Q: The target is a DUF4142 domain-containing protein from Flavobacteriales: MKSIGLLIFIFLFLTSCTGETAIDYNDTIIKPQLKIVEQMDSIFIPENSYATIQKHRKKLVETAESGLEETQILSDFQGNETFKKSAVDYFTYVKTYFGETPGIDSILYKFNSPERLKSLSEGVYKDTQGHFNRFLELENNLLSEQQKFAVEFNLKLDYRQLETP

The starting design is an 84-residue minibinder: NKIDFNEGDKFLVASAITELQIGVDIAEDEDDKEEFEEAIEELEGLLEEIEDSDDEDEKIEILAKIYRSLFKAQKLIVSHMRLR

The predicted pose of the binder on its target:
Amino acid sequence: MKSIGLLIFIFLFLTSCTGETAIDYNDTIIKPQLKIVEQMDSIFIPENSYATIQKHRKKLVETAESGLEETQILSDFQGNETFKKSAVDYFTYVKTYFGETPGIDSILYKFNSPERLKSLSEGVYKDTQGHFNRFLELENNLLSEQQKFAVEFNLKLDYRQLETP
Amino acid sequence: NKIDFNEGDKFLVASAITELQIGVDIAEDEDDKEEFEEAIEELEGLLEEIEDSDDEDEKIEILAKIYRSLFKAQKLIVSHMRLR
């Protein structure tokens, strides 16, 4: 019966269109976000050498640059303006602070270890603390916007969906 | 006064513990629940240590551990938000 075939076809369209499009939009933002939080954690593994910290910091910046480029070309998703905005702010901050701060690898190396942390001047320490607070604030804002986006568009996010089979 | 566990830091720790507790409540995998619980215990223990410390050098060491624990917590939270 042609009516049954039409109903199946319409059902497949409805279940695929909205879910895939919202998932694709979310994944564009979240894949680089996940890499950034992994790279931040990797920087602060105890006993990292300066060279290891520098390697992770450079990769962090590359990830933020790529995430920013991909996110900036997105439109607002079906009236949601704030998910993209929070992602742009987050990637811009990571790129700028970690990519453009003179002496950043030395600062991270010193901040990574209690013994070396004492060698930072009070001014440099407080400035770095402020930047770490700002990073965590922007991460929390992006996470909040992702949660709102998921509720608004009925997404159930799965970590495995971000990996290629 | 030189090294300061300020109100912003306290808020970030409290926020991380709240998000980790949500992870404990909604995770279906027991290994995931255990990771969230261990991260909460780590942050709570560090809060006690820094609040009880009278020594500036000790506070510096504890604060560095707090930030490392916060970055690990953010990794866990972001990674497991997708397991709902």

Where do they meet?

A: The binder's third helix lies across target helices, and its short final strand runs beside target residues K156 to Y159. All structures and binding outcomes here are computed predictions, not measurements.

Q: Binder D9 hydrogen-bonds to target Q129 and N133, and binder F71 sits among target M40, F44, F132, F135 and L136. If we make D9E+F71T, do we lose affinity?

A: Yes, predicted affinity falls sharply, so the start remains the parent sequence. E9 bonds to target Y125 and Q129, while T71 keeps only F44. Small, polar threonine probably underfills this hydrophobic pocket, though D9E may contribute.

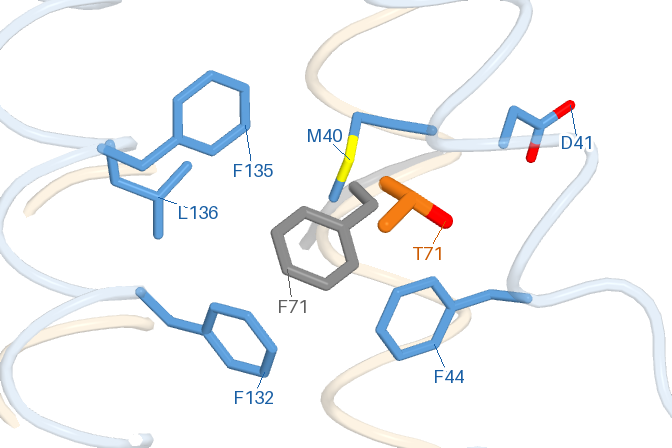
F71T is shown near target M40, F44, F132, F135 and L136, with the old side chain gray, the new orange and target residues blue. Dashes in these pictures mark polar contacts in a single prediction; only those that persist from model to model count as bonds in the text.

Q: Binder M81 touches target Q147, and binder R82 touches target I30 and L162 while pairing backbones with D158. Is M81R+R82N likely to be harmful to binding?

A: No, likely beneficial, and this becomes the parent sequence. R81 bonds to target L143's backbone and lies against L157 and Y159. N82 keeps the pairing and touches target R160. Arginine's reach may help, as may removing a positive charge beside R160.

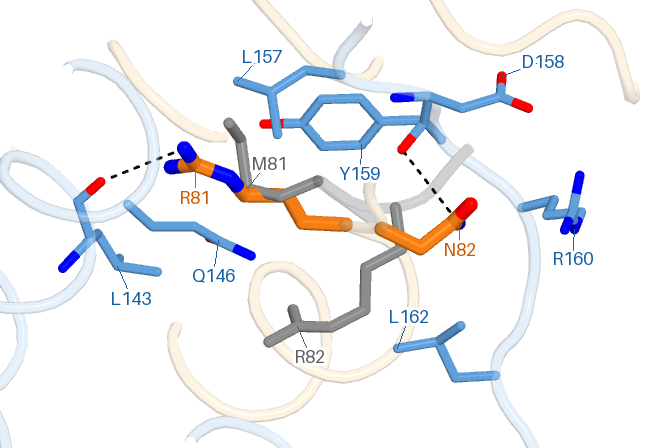
M81R and R82N are shown with target L143, L157, D158, Y159 and R160.

Q: Binder I22 touches target Y159, and binder R84 pairs backbones with target K156, near the positive charges of K156 and R160. Does I22F+R84L improve predicted binding?

A: No, it's roughly neutral and isn't kept. F22 still meets Y159, and L84 preserves the pairing. Removing the charge brings no evident gain.

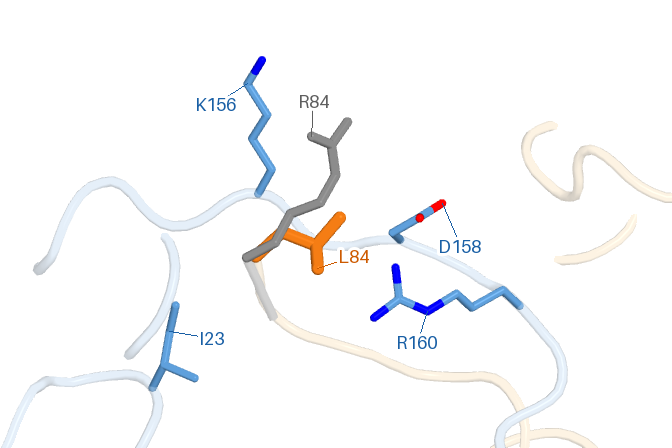
R84L is shown with target K156, D158 and R160.

Q: Binder I26 rests against target Y159, and binder N82 pairs with target D158. With I26M+N82P, do we lose affinity?

A: Yes, modelled affinity falls, and the parent sequence stands. M26 keeps Y159, but P82 loses the backbone bond. Proline has no amide hydrogen to donate, making it the likelier cause.

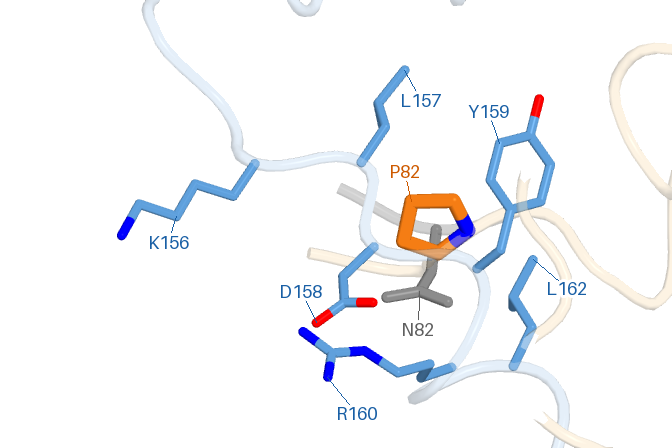
N82P is shown with target L157, D158 and R160.

Q: Binder L63 touches target Y125, and binder Q74 touches target L136 and E139. Is L63S+Q74A likely to harm binding?

A: No, likely neutral, and neither mutation is kept. S63 hydrogen-bonds to Y125, while A74 only grazes target V37 and E139. Neither original side chain seems essential.

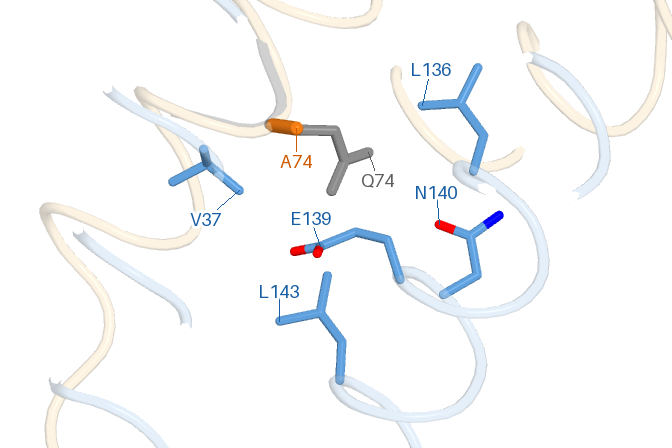
Q74A is shown with target V37, L136 and E139.

Q: Binder K2 brushes target E122 and K126, and binder I3 leans on target Y125. Does K2Y+I3M improve binding?

A: No, the prediction hardly moves, so the parent sequence stays. Y2 bonds to target L120's backbone, and M3 reaches target L117 and K118. Binder D9 and Y67 lose bonds to target N133, perhaps offsetting this.

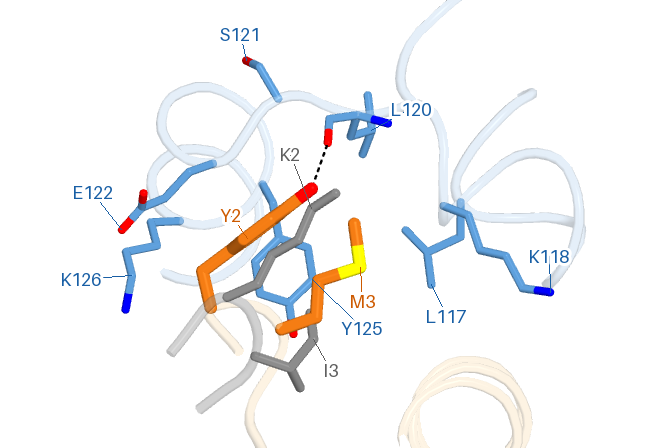
K2Y and I3M are shown with target L117, K118, L120 and Y125.

Q: Binder D4's backbone bonds to target Q129, and binder I60 touches target L117. Does D4P+I60H cost affinity?

A: No, predicted affinity holds, though the pair isn't adopted. P4 retains the bond, and H60 shifts to target Y125, apparently an even trade.

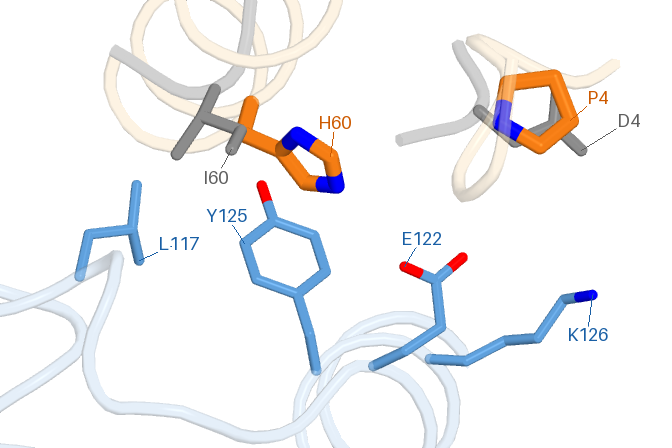
D4P and I60H are shown with target L117 and Y125.

Q: Binder F71 occupies its hydrophobic pocket, and binder V78 meets target Q33, L34 and V37. Is F71L+V78I likely to be harmful?

A: Yes, likely harmful, so it is discarded. I78 keeps those neighbors and adds target E139, but L71 loses target F132, F135 and L136. Together with the threonine trial, this suggests the pocket needs a large ring, although neither trial changes F71 alone.

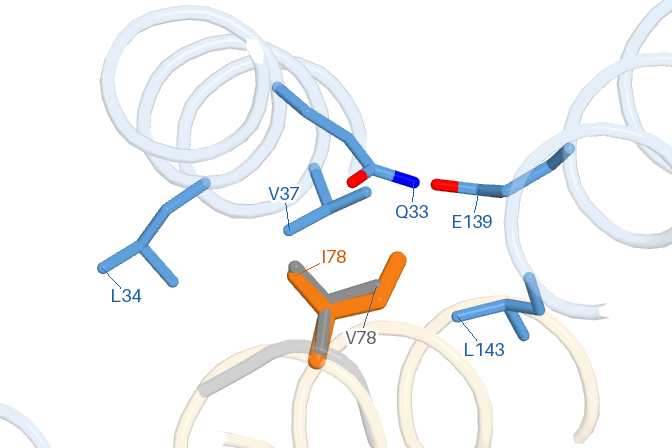
V78I is shown with target Q33, L34, V37 and E139.

Q: Binder E19 skims target Y159, and binder R81 engages target L143, L157 and Y159. Does E19Y+R81M improve binding?

A: No, it makes predicted binding worse and is dropped. Y19 meets L143, but M81 loses the hydrogen bond and only brushes target L143, Q146 and Q147. Losing a polar anchor here may be the cost.

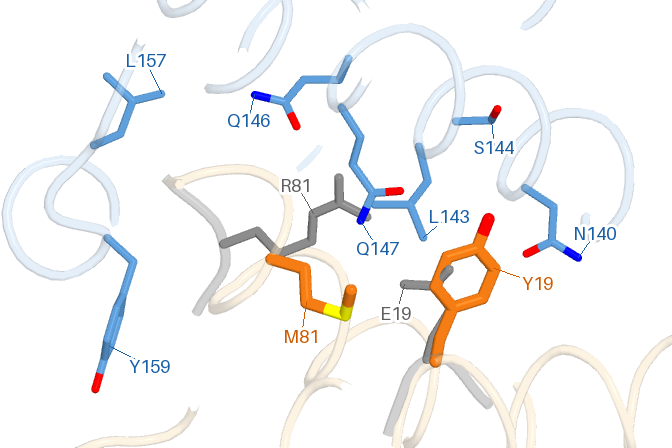
E19Y and R81M are shown with target L143, Q147, L157 and Y159.

Q: Binder K2 lies loosely by target E122 and K126, and binder D57 touches target K118. If we make K2S+D57Y, do we lose affinity?

A: No, computed affinity is kept, as is the parent sequence. S2 bonds to E122 and K126, and Y57 still meets K118. Both positions appear tolerant.

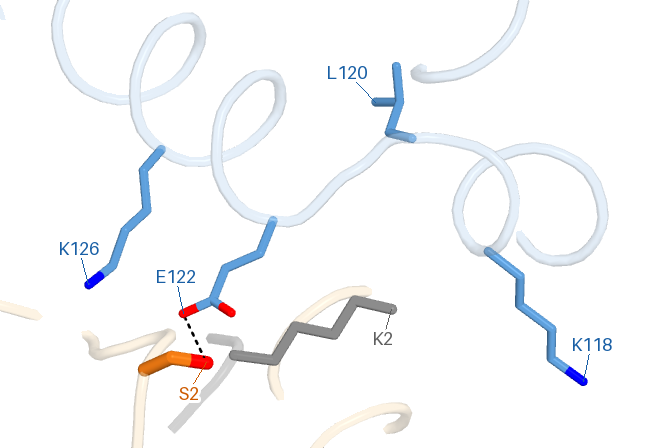
K2S is shown with target E122 and K126.

Q: Binder K2 has those same light contacts, while binder R68 touches target P46 and bonds to F44's backbone. Is K2P+R68F likely to hurt binding?

A: No, likely neutral, and it isn't carried forward. P2's backbone bonds to target K126, and F68 lies against target F44, F111 and N112. Ring contact may compensate for the lost hydrogen bond.

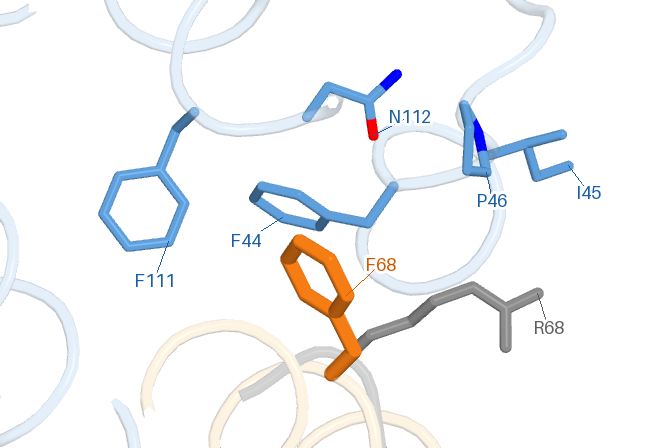
R68F is shown with target F44, P46, F111 and N112.

Q: Binder D32 grazes target R160 and Q161. Binder Y67 touches target F111, Q129, F132 and L136 and bonds to N133. Does D32Q+Y67E improve binding?

A: No, modelled binding worsens, so the parent sequence stays. Q32 gains target Y159 and a bond to R160's backbone, but E67 loses F111 and scarcely reaches the others. A carboxylate probably suits this largely hydrophobic patch poorly.

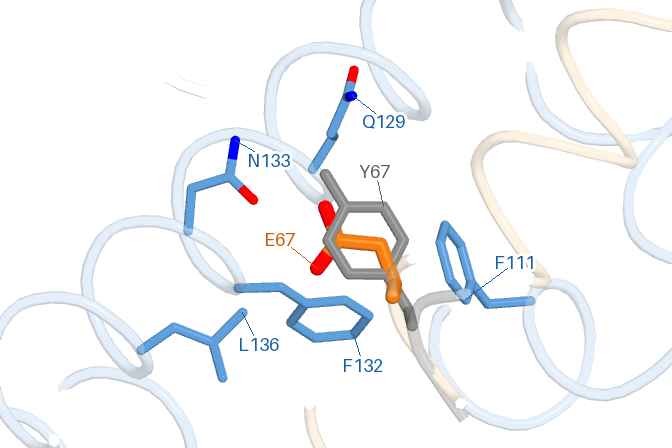
Y67E is shown with target F111, F132, N133 and L136.

Q: Binder I22 contacts target Y159, and binder L63 contacts target Y125. With I22K+L63I, do we lose affinity?

A: No, we are predicted to gain it, and this becomes the parent sequence. K22 hydrogen-bonds to target Q147, while I63 only brushes target L117 and Y125. Binder D4 adds bonds to target Y125 and Q129, which may help alongside K22's. Binder Y67 loses target Q129, N133 and L136, so those contacts seem dispensable.

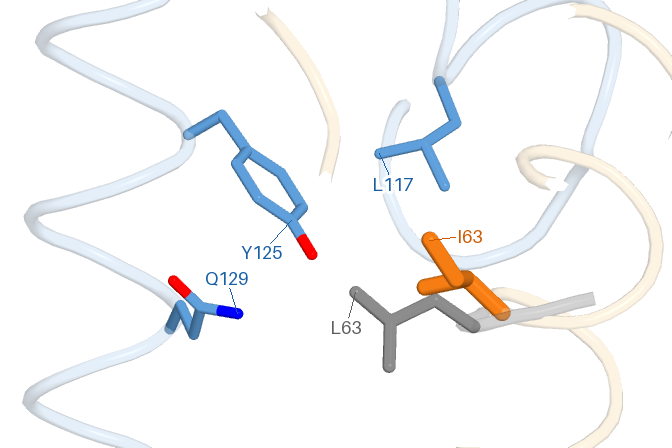
L63I is shown with target L117, Y125 and Q129.

Q: Binder E19 now touches target L143, and binder R81 bonds to target L143, Q146 and Y159. Is E19R+R81E likely to be harmful?

A: No, likely neutral, and the swap isn't kept. R19 bonds to target N140 and S144, and E81 to target Q147. Arginine at 81 thus seems replaceable, perhaps when other hydrogen bonds compensate.

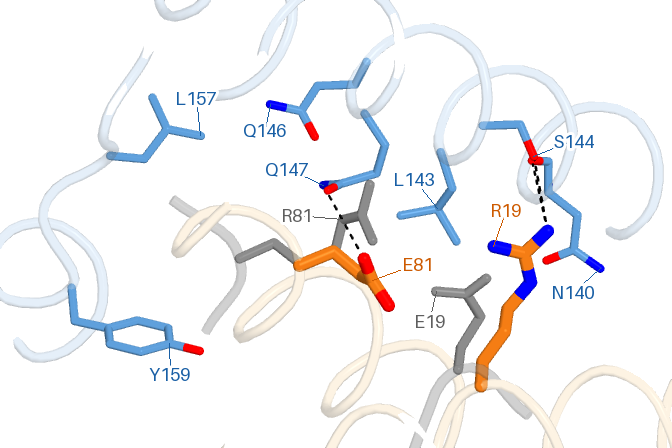
E19R and R81E are shown with target N140, L143, S144 and Q147.

Q: Binder I3 touches target L117 and Y125, and binder L70 skims target L136. Does I3F+L70E improve binding?

A: No, it's predicted to be roughly neutral and is set aside. F3 meets target E122 and Y125, and E70 rests against L136. Binder D4 loses its bonds while binder K2 and I60 gain others, possibly balancing out.

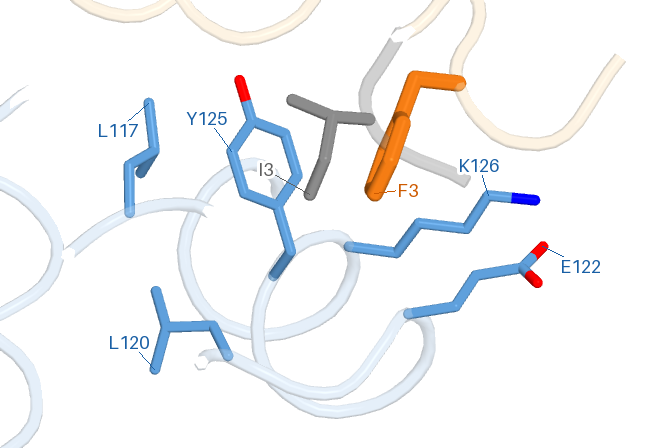
I3F is shown with target L117, E122 and Y125.

Q: Which design comes out best?

A: The one carrying I22K+L63I+M81R+R82N, predicted to bind far better than the start, with a confidently modelled interface: NKIDFNEGDKFLVASAITELQKGVDIAEDEDDKEEFEEAIEELEGLLEEIEDSDDEDEKIEIIAKIYRSLFKAQKLIVSHRNLR

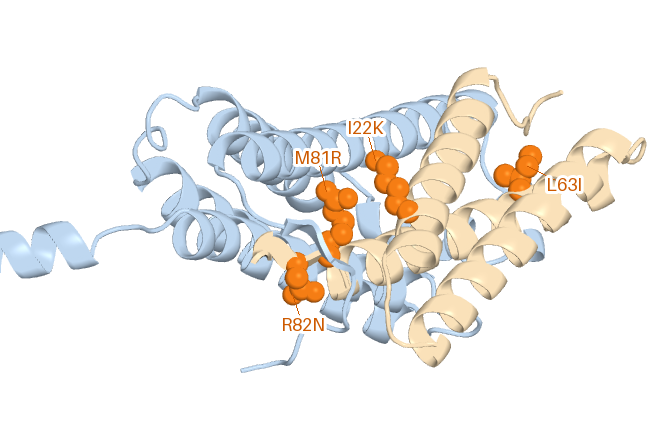
The final complex shows the target pale blue, the binder pale orange and side chains differing from the start as orange spheres.

Q: What does this target want from a binder?

A: The predictions favor aromatic rings at binder 71, among target M40, F44, F132, F135 and L136, and at binder 67, against target F111 and F132. They favor a backbone at binder 82 that can pair with target D158, and hydrogen-bonding side chains at binder 22 and 81, near target L143 to Q147. Binder V78 against target L34 and V37, and binder K75's salt bridge to target D41, persist from start to finish. Binder positions 2, 3, 57, 60, 68 and 74 appear tolerant.

The predictions disfavor smaller residues at 71, glutamate at 67, proline at 82 and methionine at 81. Because every trial pairs two mutations, each single-position preference remains an inference.